# Side-chain chemistry at the interface between a minibinder and a MORN repeat protein

A binding site built largely from β-strands poses a problem of mixed chemistry. Aromatic and aliphatic side chains lie beside charged groups and exposed loop backbone, so a partner must cover nonpolar surface while compensating any polar group that it removes from water. Here the target is a MORN repeat variant from Flavobacteriaceae, and the partner is a helical minibinder of 65 residues.

Target sequence: MKIVMSLGALLLTCMLSAQQPEPRMERVGEQVKATYYHDNGEIAQVGFYQDGKLHGEWKMYDNEGKKLAMGQYIEGVRTGKWFFWEADGLKEVDYEQNKISRVVKWNQGEAVVVNE

Starting binder: NRKLLFEFLQKSYKQEGMVPIFIIEMAVDFKKEGKIDREKYLSDPSLSEEAKKFLREFIEKLESQ

All structures and outcomes are computed rather than measured, with each change judged by how a structure prediction model rates the interface. Every mutant is made from, and compared with, the best design so far, called the parent sequence. Residues belong to the binder unless identified as the target's.

## 1. Y13→R

Y13, in helix 1, lies against target H38, A44, Q45 and M60 and hydrogen-bonds to that glutamine. Arginine is predicted to be deleterious here. It retains the hydrogen bond and the contacts with target H38 and A44, but no longer packs against target Q45 or M60. A flexible, charged chain probably covers this patch less well than a flat ring.

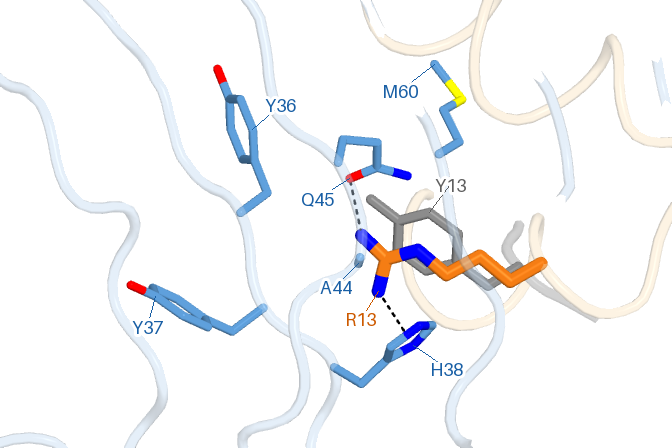
Y13→R, with the old side chain in gray, the new one in orange and target residues, including H38, A44, Q45 and M60, in blue. These views use one predicted model apiece and draw its polar contacts as dashes; the text goes by what most predictions agree on, which may be fewer bonds.

## 2. D44→Q

The loop residue D44 only grazes target Y95 and I100. Its replacement by glutamine brings a large predicted loss. Q44 makes marginal contact with target R78, N98 and I100, while Y13 loses its packing against target M60. These small differences do not readily explain so large an effect.

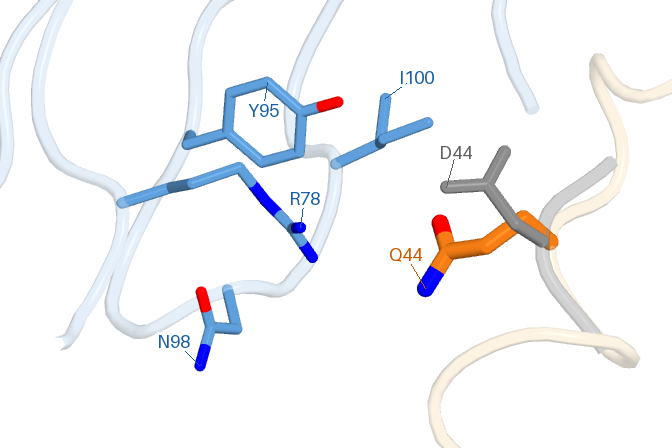
D44→Q beside target R78, Y95, N98 and I100.

## 3. K32→N

K32, in helix 2, donates a hydrogen bond to the backbone of target G52. With asparagine, predicted affinity is higher, and this mutant becomes the parent sequence. N32 only brushes target G52, but M18 gains contact with target Y95. The lysine's hydrogen bond thus seems dispensable, and the benefit may arise indirectly from how the helix settles.

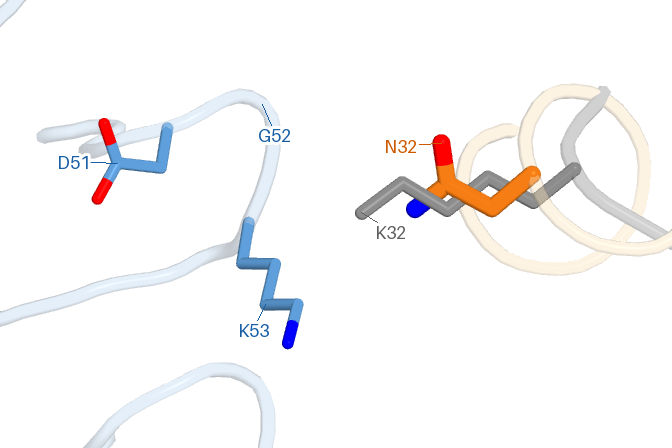
K32→N beside target D51, G52 and K53.

## 4. Q10→D/D44→I

Q10, in helix 1, hydrogen-bonds to the backbone of target Y37 and D39 and rests against target H38 and D39; D44 lightly touches target Y95 and I100. The double mutant ranks far worse. D10 places a negative charge near target D39, and I44 skims target R78 and I100. Y13, M18 and I21 lose contact with target M60, Y95 and F84, respectively, although I21 gains target M60. Repulsion and lost hydrogen bonds are plausible causes, but removing D44 may also contribute.

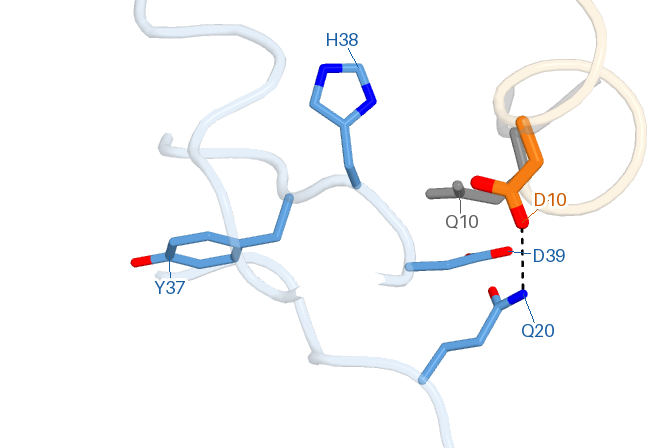
Q10→D beside target Y37, H38 and D39.

## 5. Q10→D/Y13→Q/I21→Y/F22→K

Q10 and Y13 engage the region around target H38, while in helix 2, I21 meets target W82 and F84 and F22 meets target R78. Predicted affinity is much lower after these changes. The binder adopts a different pose, with D10 at target W85, Q13 at target K66, K67 and W85, and Y21 at target M70, K81 and F83. K22 has no stable partner. The move suggests that too little of the original interface survives.

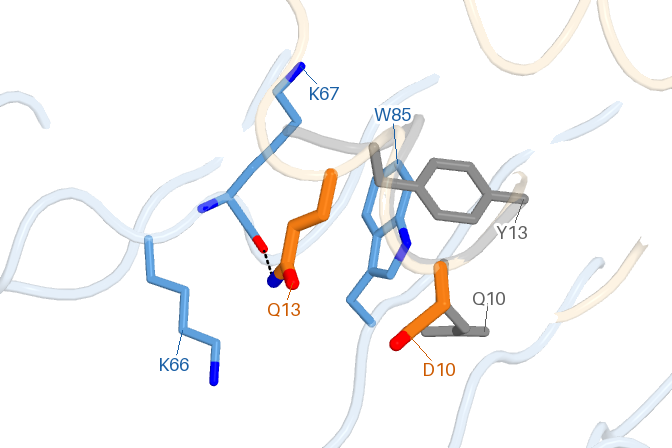
Y13→Q and Q10→D near target K66, K67 and W85, with the old binder superimposed on the mutant's pose.

## 6. I21→F/E25→I/V28→L/P45→M

E25, in helix 2, lies against target L54, hydrogen-bonds to target Y73 and forms a salt bridge with target R78. I21 contacts target W82 and F84, V28 contacts target Y49, and the loop residue P45 grazes target I100. This combination is predicted to be strongly deleterious, and the model cannot place the binder reliably. Loss of the glutamate's polar bonds is one possible cause, though no change is isolated.

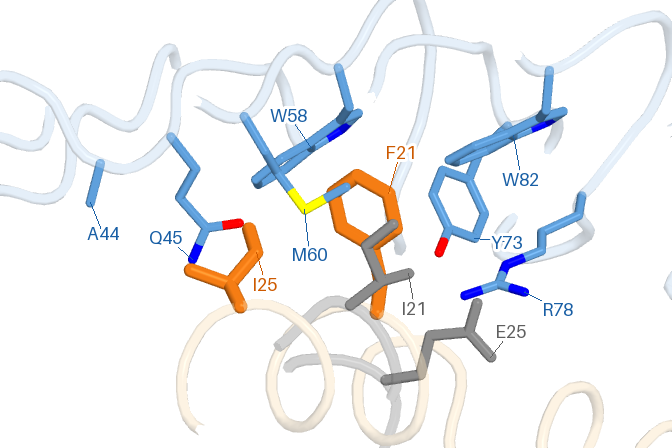
I21→F and E25→I among target W58, M60, Y73, R78 and W82.

## 7. E16→K/E25→L/D44→E/P45→R

E16, in a loop, has no persistent target contact, D44 and P45 sit loosely by target I100, and E25 bonds to target Y73 and R78. By the model, the mutant is far less likely to bind, and its position is uncertain. Leucine cannot replace the bonds of E25, and the added positive charge may be unfavorable near target R78.

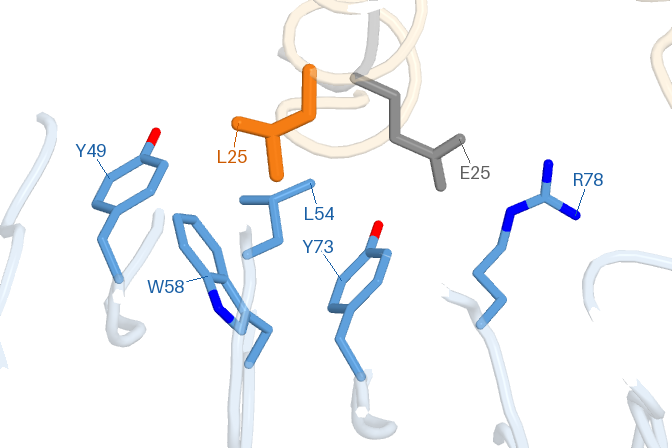
E25→L overlaid on the parent's pose, with target L54, Y73 and R78.

## 8. Y13→R

This change recurs in a parent sequence carrying N32, where Y13 still covers target H38, A44, Q45 and M60. The mutant again ranks worse. R13 keeps the hydrogen bond to target Q45 but covers less of the patch, and Q10 exchanges its bonds to the target backbone for one to target D39. New contacts of I21 with target M60 and K40 with target N98 apparently do not compensate.

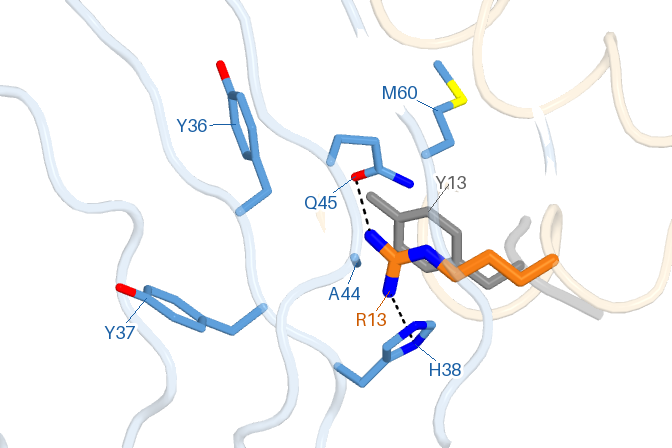
Y13→R among target Y37, H38, A44, Q45 and M60.

## 9. E25→N

Here E25, the partner of target L54, Y73 and R78, is changed alone. The predicted loss is large, and no dependable binding geometry emerges. Asparagine is polar but shorter and uncharged, so polarity alone seems insufficient. The site probably calls for the reach of glutamate, its charge, or both.

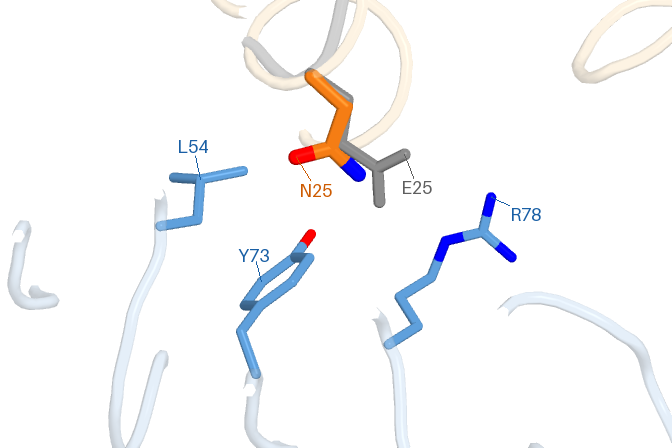
E25→N overlaid on the parent's pose, with target L54, Y73 and R78.

## 10. R2→H

R2, in helix 1, forms a salt bridge with target E22 in the starting design but scarcely reaches it in the parent sequence. Histidine is predicted to be neutral and is not carried forward. H2 makes no lasting contact, while K40 gains one with target N98. The peripheral charge pair appears to contribute little.

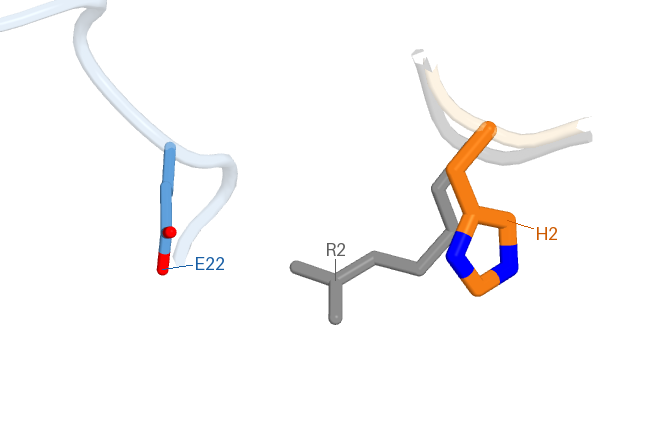
R2→H beside target E22.

## 11. P45→D

P45 makes only glancing contact with target I100. With aspartate the design ranks about the same, and the parent sequence is retained. D45 approaches the like-charged target E116 without evident cost, perhaps because water screens charges at the rim of the interface.

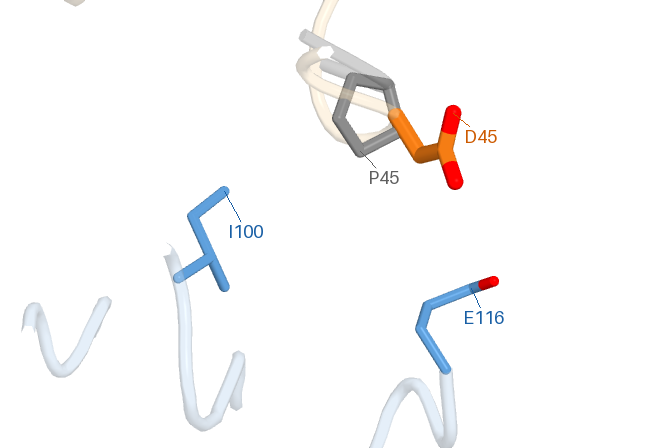
P45→D beside target I100 and E116.

## 12. Q10→K/Y13→R/M18→D/E25→S

Q10 and Y13 meet the region around target H38, M18 in helix 2 lies against target F84 and Y95, and E25 pairs with target Y73 and R78. Predicted affinity is far lower, and the model finds no convincing arrangement. Changes at positions 13 and 25 are already unfavorable alone, and an aspartate facing aromatic rings may add a desolvation cost.

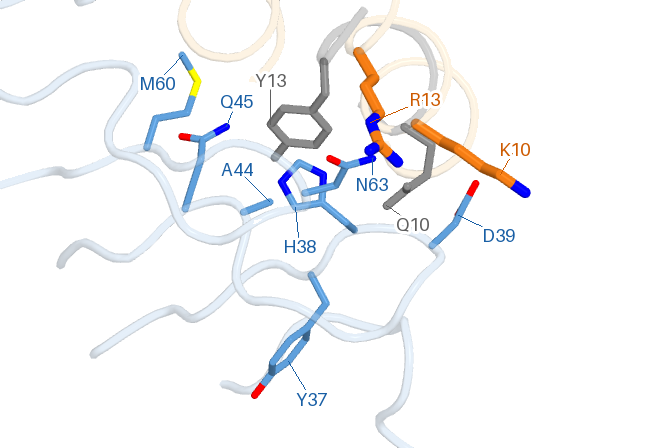
Y13→R and Q10→K overlaid on the parent's pose, with target H38, D39, Q45 and M60.

## 13. G17→A/I21→L/V28→A/S64→A

In helix 2, G17 skims target M60 and F84, I21 contacts target W82 and F84, and V28 rests on target Y49. S64, in helix 4, has no steady partner. The set is predicted to be beneficial, and all four changes enter the parent sequence.

L21 keeps the same aromatic partners. A17 lightly touches target M60, L68 and F84, A28 only brushes target Y49, G52 and L54, and A64 remains free; M18 loses target Y95. Alanine and leucine favor helices more than the residues they replace, which may explain the gain, but no single change can be credited.

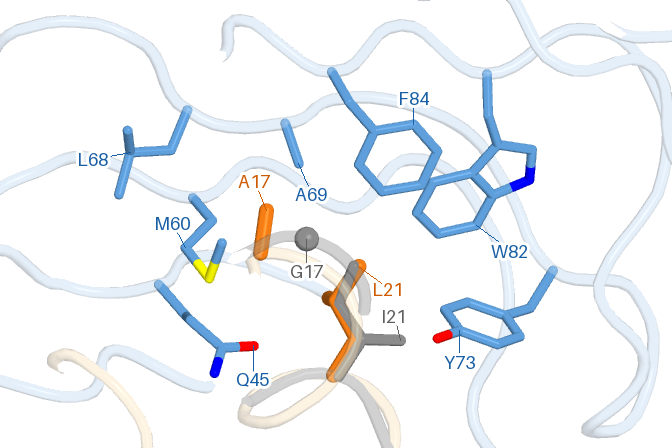
I21→L and G17→A among target M60, L68, W82 and F84.

## 14. Q10→K/Y13→R/M18→D/L21→Y

Q10 bonds to the backbone of target Y37 and D39, and Y13 to target Q45. M18 and L21 share target F84, with L21 also meeting target W82. The mutant ranks far worse and cannot be positioned with confidence. E25 is still present, so it seems unable to hold the interface when these other contacts are altered together.

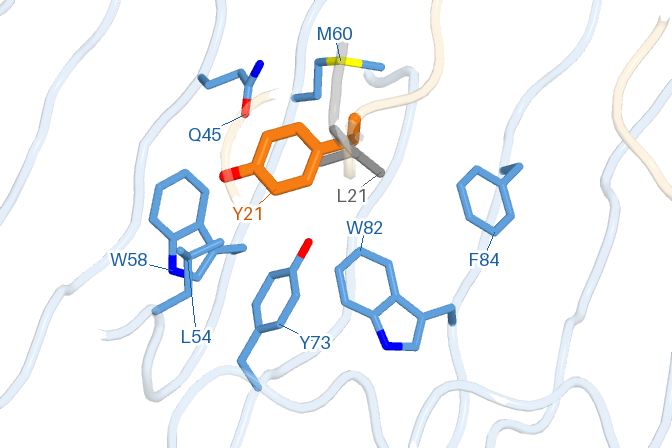
L21→Y overlaid on the parent's pose, with target M60, W82 and F84.

## 15. M18→L/S46→T

M18 lies against target F84, whereas the loop residue S46 has no stable contact. The pair yields a predicted gain and is carried forward. L18 preserves the contact with target F84, T46 grazes target K91 and I100, and P45 now settles against target I100. The less flexible leucine may cost less to immobilize, or threonine may seat the loop better; their contributions are not separated.

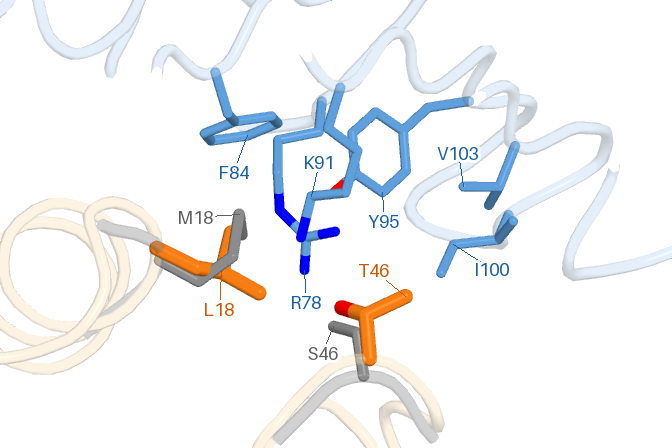
M18→L and S46→T with target F84, K91, Y95 and I100.

## 16. P20→D/E25→F

P20, in helix 2, sits against target M60, and E25 bonds to target Y73 and R78. These changes are predicted to be highly deleterious, leaving no well-defined complex. They put a charge at a nonpolar contact and a nonpolar ring at a charged one. Loss of E25 could suffice, so the effect of D20 remains unknown.

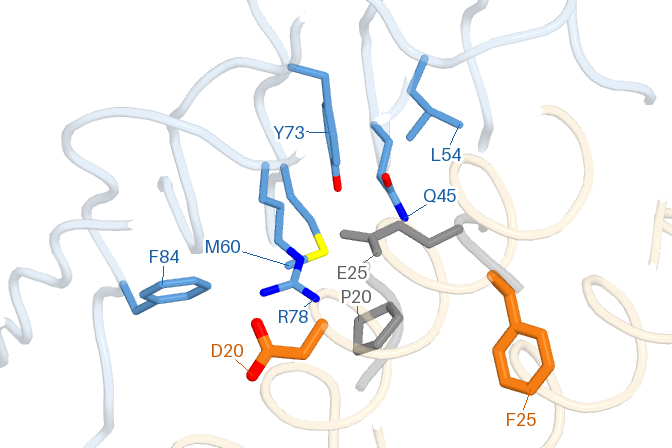
E25→F and P20→D overlaid on the parent's pose, with target M60, Y73 and R78.

## 17. L18→D/L21→Y/E25→V/N32→Q

L18 contacts target F84, L21 contacts target M60, W82 and F84, and E25 pairs with target Y73 and R78. In this parent sequence, N32 hydrogen-bonds to the backbone of target G52. The model rates the mutant much less likely to bind and gives no trustworthy placement. Disturbing both the nonpolar cluster and the salt bridge is the likely reason.

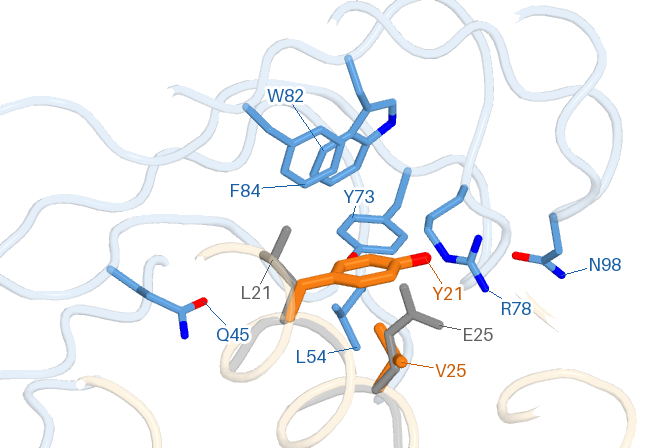
L21→Y and E25→V overlaid on the parent's pose, with target Y73, R78, W82 and F84.

## 18. L21→R

L21 nestles among target M60, W82 and F84. Arginine alone produces a large predicted loss, with no reliable pose. Burying a long, charged side chain in this nonpolar cluster would probably strip away its water without supplying a countercharge.

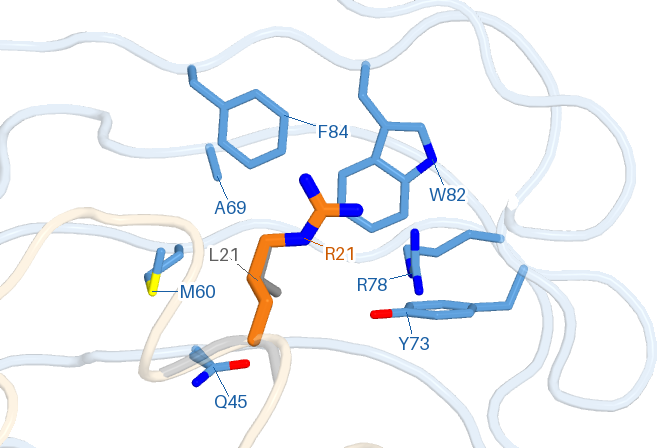
L21→R overlaid on the parent's pose, with target M60, R78, W82 and F84.

## The final design and the preferences of the site

The best design is mutant 15, which carries G17→A/M18→L/I21→L/V28→A/K32→N/S46→T/S64→A. It ranks far better than the starting binder, and its interface is predicted with confidence.

Final binder: NRKLLFEFLQKSYKQEALVPLFIIEMAADFKNEGKIDREKYLSDPTLSEEAKKFLREFIEKLEAQ

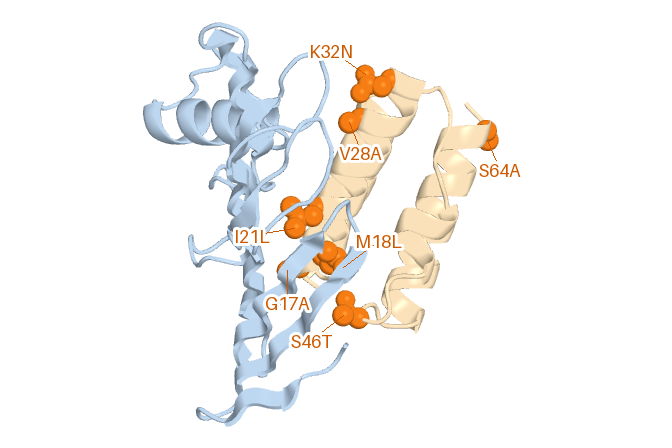
The final complex, with the target in pale blue, the binder in pale orange and side chains that differ from the start as orange spheres.

The predictions favor a nonpolar center flanked by well-matched polar groups. In helix 2, leucines at 18 and 21, together with P20, cover the patch formed by target M60, W82 and F84, while I24 meets target Y36, L54 and W58. Beside them, position 25 favors glutamate for its bonds to target Y73 and R78, and F22 lies against the same arginine. In helix 1, tyrosine at 13 combines broad packing with a hydrogen bond to target Q45, Q10 bonds to the target backbone, and L9 contacts target Y36. Single changes support the preferences at 13, 21 and 25; the others rest on combined changes or modelled contacts alone.

Around this core, the predictions favor asparagine over lysine at 32 and accommodate alanine at 17 and 28, while positions 2 and 45 tolerate the single changes tried. They argue against arginine at 13 or 21, against replacing E25 and, less certainly, against aspartate at 10 or 18. They also favor keeping D44, even though it makes little direct contact with the target.